Reading an antibody interface on a MaoC-like protein

A lone histidine sits in a loop near the start of our target, a MaoC-like domain-containing protein from Pontibacillus. Beside it run strands bearing glutamines, lysines and an arginine. Our binder is an antibody Fv, numbered sequentially along each chain. Every structure and binding verdict here is computed, with nothing measured.

The target: MRDFKKGDHFPSIDIPEITAEHISNYAEGSGDYASIHLDKNAAQEAGFDQPIAHGMWSMALGGKLVARWLSSNFQITSYYVSFIMPVMIGDSLIVQGQILDVDQGQAEIKVRGINQREETVIKGKMIVKGWQDEKASG

The starting antibody: VH: EVQLVESGGGLVQPGGSLRLSCAASGFTFTSFQMHWVRQAPGKGLEWVAAIWADDGNTYYADSVKGRFTISADTSKNTAYLQMNSLRAEDTAVYYCSRENVRSLRAVWGQGTLVTVSS VL: DIQMTQSPSSLSASVGDRVTITCRASQDIKNFLAWYQQKPGKAPKLLIYSADKLESGVPSRFSGSRSGTDFTLTISSLQPEDFATYYCQQSLEYPFTFGQGTKVEIK

At the outset, the light chain covers the loop around target H9, while the heavy chain lies across the strands, pairing acids with target K110 and K123. I identify antibody residues by chain; their contact partners always belong to the target. Each variant is built on the best design so far and compared with it.

We begin with heavy-chain F32→L, D54→Y, T58→S and Y59→W. The originals respectively touch E118, pair with K110 and K123, hydrogen-bond to K6, and rest on K6 and G7. The set seems to hurt predicted binding. No reliable pose emerges; losing the acid between two lysines is one plausible cause.

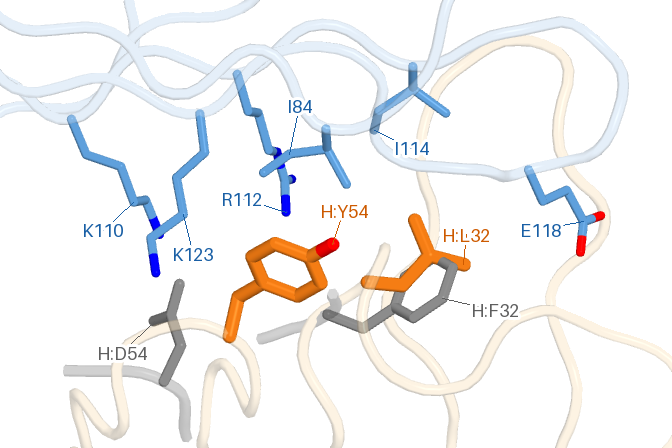
Heavy-chain D54→Y and F32→L near K110, K123 and E118, with old side chains gray, new ones orange and target residues blue. Each close-up shows one of several predicted models, with close polar atoms joined by dashes; the text goes by what most predictions agree on, which may be fewer bonds.

Next come heavy-chain S31→T, where serine hydrogen-bonds to R112 and T120, and light-chain F96→Y, where phenylalanine lies against H9. As a result, predicted affinity increases, and we keep both. Threonine retains only the backbone bond to R112 and tyrosine still meets H9, so the contacts leave the gain unexplained.

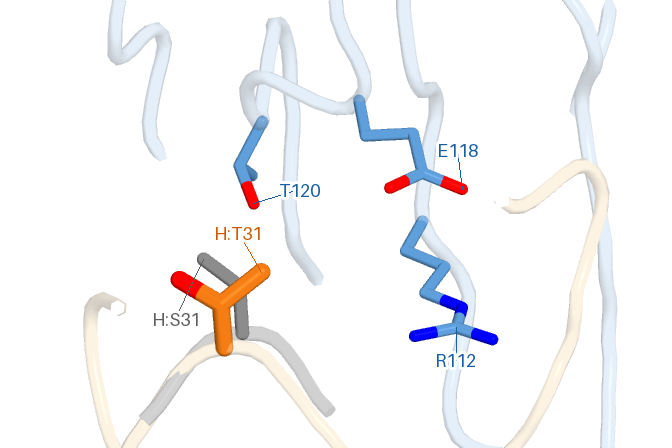
Heavy-chain S31→T near R112 and T120.

Heavy-chain N100→L changes a residue with no lasting contact, and light-chain L92→Y one whose backbone bonds to H9. If both are made, binding is predicted to be much poorer. The model finds no convincing pose, and the cause is unclear.

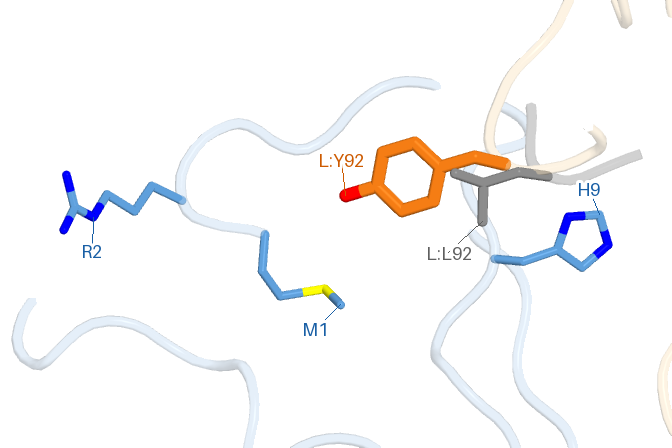
Light-chain L92→Y near R2 and H9.

Now take heavy-chain T31→S, at the R112 bond, with light-chain K30→R, F32→D and L92→Y, where the originals touch P11 and W69, H9 and P11, and H9. These seem to hurt modelled binding badly. The pose is uncertain, though an acid is probably a poor substitute for a ring against histidine and proline.

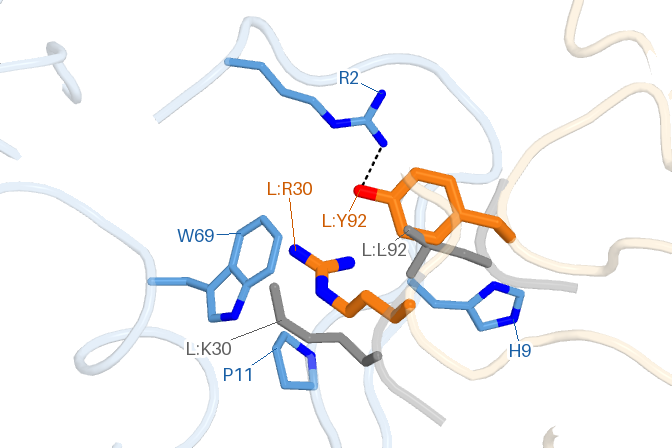
Light-chain L92→Y and K30→R near H9, P11 and W69.

Light-chain L92→Y, at the H9 bonds, is next paired with light-chain Y94→I, where tyrosine touches G7 and bonds to Q98. Predicted affinity rises, and both stay. The new tyrosine only grazes the target, and isoleucine rests on K6. Light-chain Y96 gains hydrogen bonds to Q98 and the G7 backbone, and heavy-chain Y59 to the I99 backbone. Perhaps the smaller residue lets these neighbors settle in.

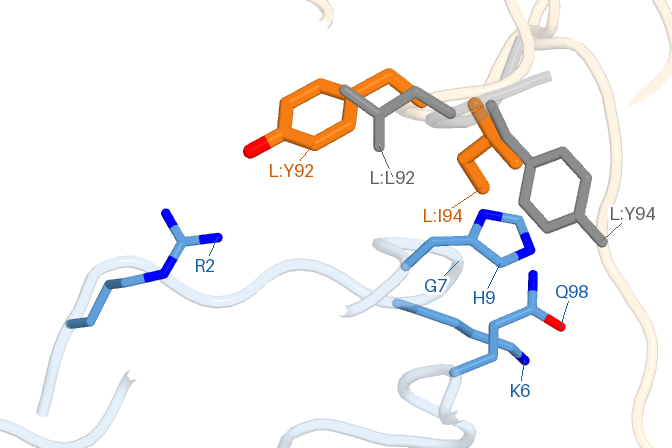
Light-chain L92→Y and Y94→I near K6, G7, H9 and Q98.

Heavy-chain L104→R and light-chain K30→R replace residues lying against E118 and W69. With these, binding is expected to be far poorer. An arginine near glutamate sounds attractive, but no dependable pose forms to tell us what goes wrong.

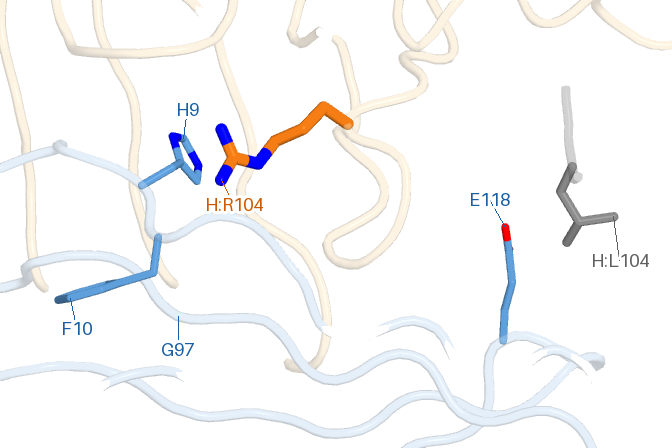
Heavy-chain L104→R with H9, F10 and E118.

Consider heavy-chain D55→N, T58→G and V101→L with light-chain Y92→F. The originals pair with K110, bond to K6, touch I114 and brush the H9 loop. The combination seems very harmful to predicted binding. The pose is unresolved; neutralizing a partner of K110 may contribute.

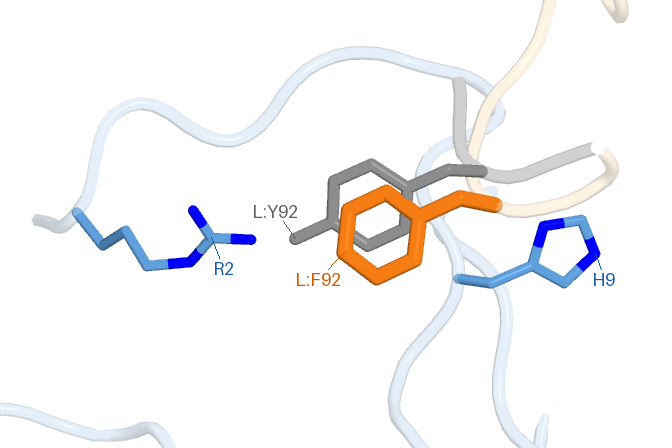
Light-chain Y92→F near R2 and H9.

Heavy-chain Y59→E, R102→N and S103→R come with light-chain S91→I. The tyrosine spans K6, G7, Q98 and I99, and the arginine reaches D14, S92 and I94; the heavy-chain serine has no stable partner, while the light-chain one bonds to H9. As a result, computed affinity falls sharply. The new arginine pairs with E118, but glutamate keeps only K6, asparagine reaches only S12, and heavy-chain Q33 loses Q98. One new salt bridge apparently cannot repay those losses.

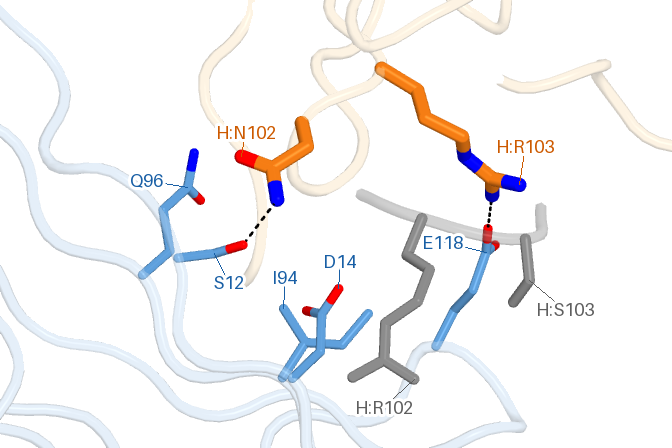
Heavy-chain R102→N and S103→R near S12, D14, I94 and E118.

Heavy-chain W52→Q and D54→E alter a tryptophan that bonds to Q98 and lies against K110 and R112, and an aspartate paired with K110. If we make them, predicted binding is far poorer. No trustworthy pose remains. The charge is preserved, so I suspect the missing ring, a broad surface for long basic side chains, though the acid's length could matter too.

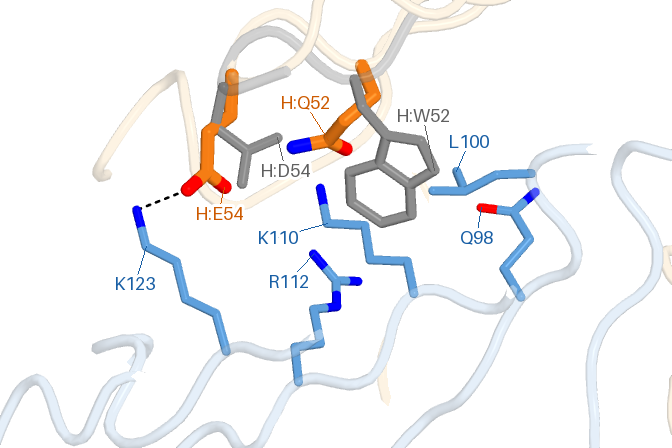
Heavy-chain W52→Q and D54→E near Q98, K110 and R112.

Heavy-chain E99→D shortens the partner of R112, and heavy-chain L104→Q replaces the leucine against E118. The pair seems to help predicted binding and is carried forward. Neither newcomer holds a steady contact, but heavy-chain V101 gains a backbone bond to Q96, and heavy-chain S103 engages H9. The benefit may come from reseating this loop, CDR-H3.

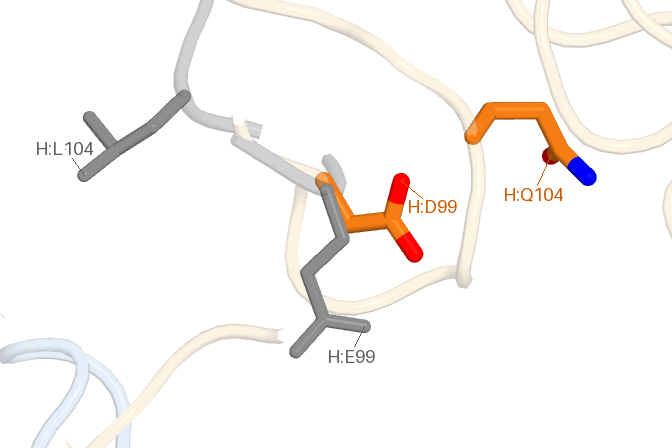
Heavy-chain L104→Q and E99→D, with no target residue close enough to draw.

Then we have heavy-chain D99→E, at a position now without a firm partner, and light-chain K30→R, where lysine touches P11 and W69. Modelled affinity decreases. The R112 salt bridge returns, while arginine touches only W69. Again, an added salt bridge guarantees nothing, although either mutation could be responsible.

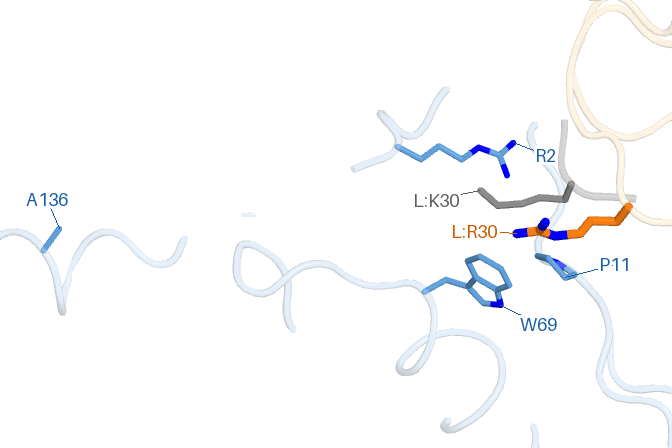
Light-chain K30→R near P11 and W69.

Heavy-chain F32→L and light-chain I94→D change residues resting on E118 and K6. With both, binding is expected to be much weaker. No credible pose appears. Each removes nonpolar surface, which may be the trouble.

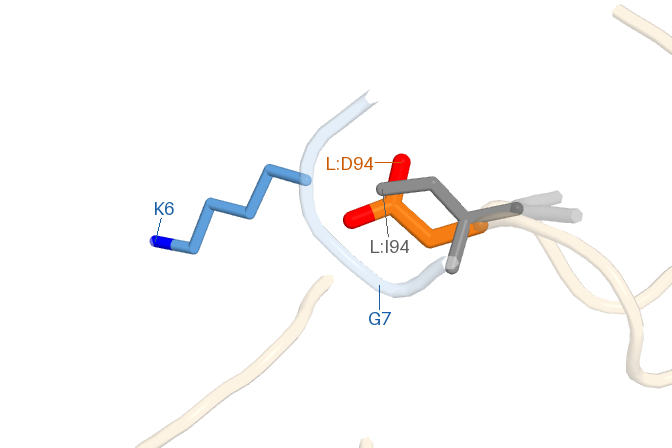
Light-chain I94→D near K6 and G7.

Heavy-chain T58→W and light-chain K30→Y put rings where threonine bonds to K6 and lysine touches P11 and W69. They seem to hurt predicted binding. Tryptophan keeps the bond and adds packing on K6, but tyrosine misses W69, and CDR-H3 loses its backbone bond to Q96 and some H9 packing. Those losses probably outweigh the gains.

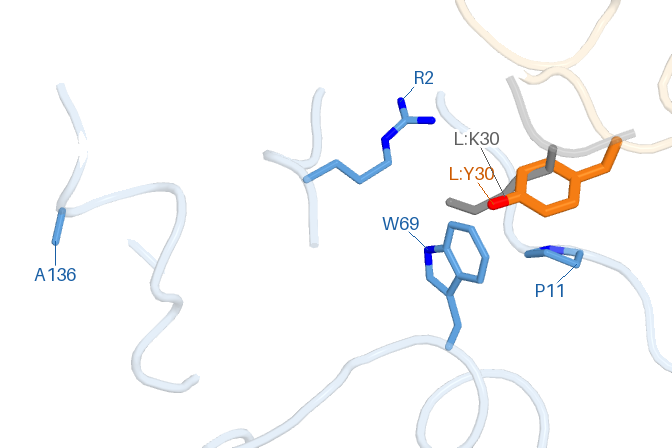
Light-chain K30→Y near P11 and W69.

Heavy-chain N100→L, V101→I and R102→P arrive with light-chain K30→R. The asparagine has no regular partner, valine meets I94 and Q96, arginine meets S12, D14 and I94, and lysine touches P11 and W69. As a result, predicted affinity increases, and we adopt all four. Isoleucine and proline both press on H9, with the proline backbone bonding to Q96. The new arginine keeps both of lysine's contacts, and heavy-chain D55 gains K125. Proline may stiffen the loop in a useful shape, though no mutation is isolated.

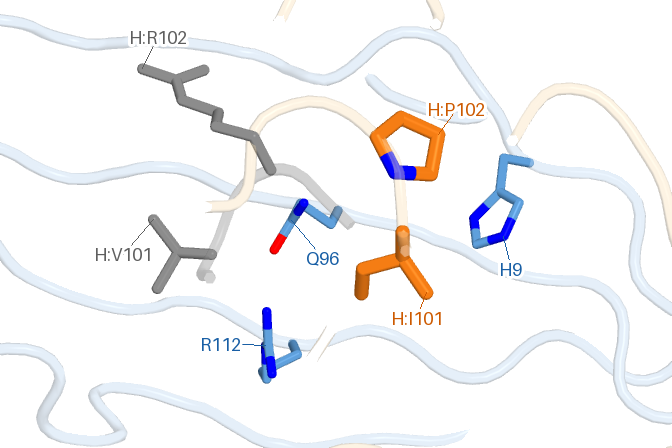
Heavy-chain V101→I and R102→P near H9 and Q96.

Heavy-chain Y59→Q replaces the ring spanning K6, G7, Q98 and I99, and light-chain I94→V trims a residue now on G7. If these are made, computed binding is poorer. Valine keeps G7 and adds a backbone bond to K5, but glutamine only skims the tyrosine's partners, suggesting that the ring matters.

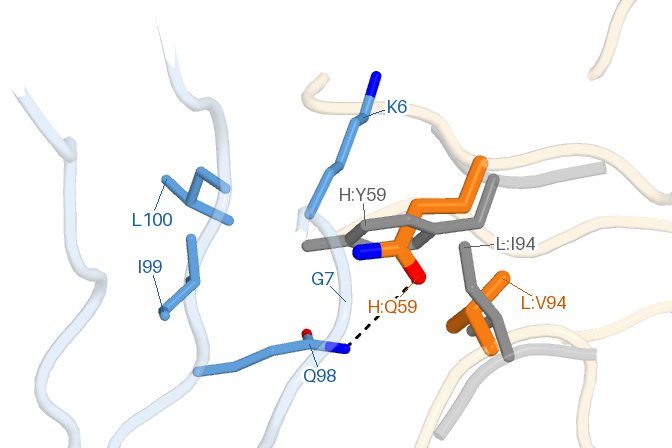
Heavy-chain Y59→Q and light-chain I94→V near K6, G7, Q98 and I99.

Heavy-chain T31→Y changes the residue bonded to R112 and T120, and light-chain I94→L the one on G7. This seems to hurt modelled binding. Leucine keeps G7, and tyrosine spreads over I84, T120 and K123, but the T120 hydrogen bond goes, as does one from heavy-chain Q104 to Q96. Extra bulk may shift the fit.

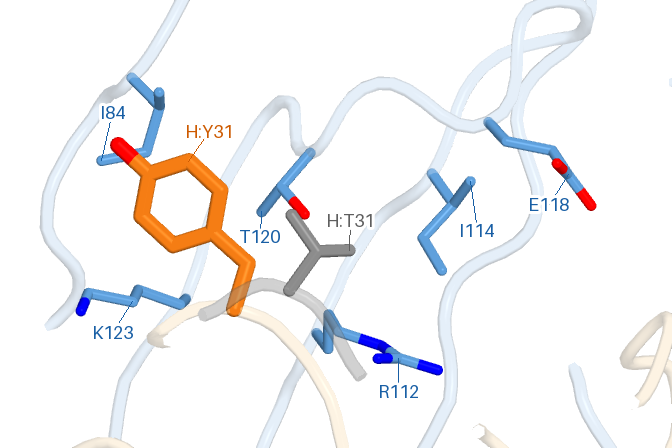
Heavy-chain T31→Y near I84, R112, T120 and K123.

Take heavy-chain T31→A and N57→D with light-chain R30→K and E93→Y. The originals bond to R112 and T120, touch L100, cover P11 and W69, and pair with K5 beside D8. Predicted affinity drops steeply. Aspartate gains K125 and alanine keeps backbone bonds, but the K5 salt bridge, the P11 contact at position 30 and the hold of heavy-chain Q104 on Q96 disappear. Together, those losses could explain the fall.

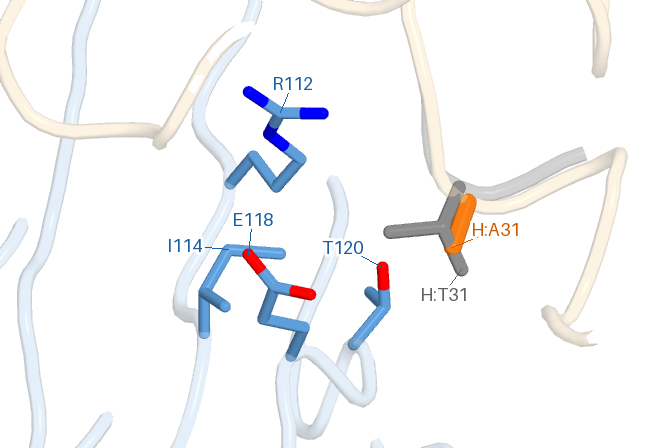
Heavy-chain T31→A near R112 and T120.

The best design overall is therefore the variant that introduces heavy-chain P102. Its modelled interface is confident, and its predicted binding is far better than at the start.

Its sequence: VH: EVQLVESGGGLVQPGGSLRLSCAASGFTFTTFQMHWVRQAPGKGLEWVAAIWADDGNTYYADSVKGRFTISADTSKNTAYLQMNSLRAEDTAVYYCSRDLIPSQRAVWGQGTLVTVSS VL: DIQMTQSPSSLSASVGDRVTITCRASQDIRNFLAWYQQKPGKAPKLLIYSADKLESGVPSRFSGSRSGTDFTLTISSLQPEDFATYYCQQSYEIPYTFGQGTKVEIK

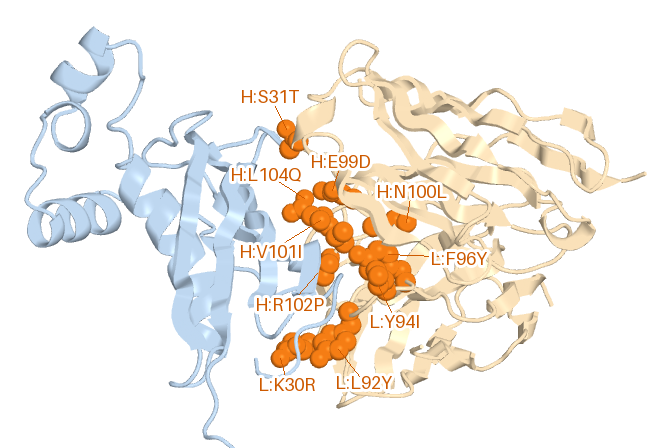
The whole final complex, target pale blue and antibody pale orange, with changed side chains as orange spheres.

So what does this target want? Mutations always come in groups, so read these preferences as inferences. On the heavy chain, the predictions favor acids at 54 and 55 for target K110, K123 and K125, and a short acid at 99, which in the final model reaches R112. They favor rings at 32, 52 and 59, against E118, the basic strand residues and the K6 loop, with a small hydroxyl side chain at 31. Isoleucine and proline at 101 and 102 cover H9, and glutamine at 104 bonds to Q96.

On the light chain, they favor a long basic residue at 30 against W69, phenylalanine at 32 on P11, glutamate at 93 for K5, isoleucine at 94, and tyrosine at 96 bonding to H9 and Q98. Avoid stripping away those rings and acids, or adding bulk or a salt bridge at the expense of existing contacts around H9, Q96 and Q98.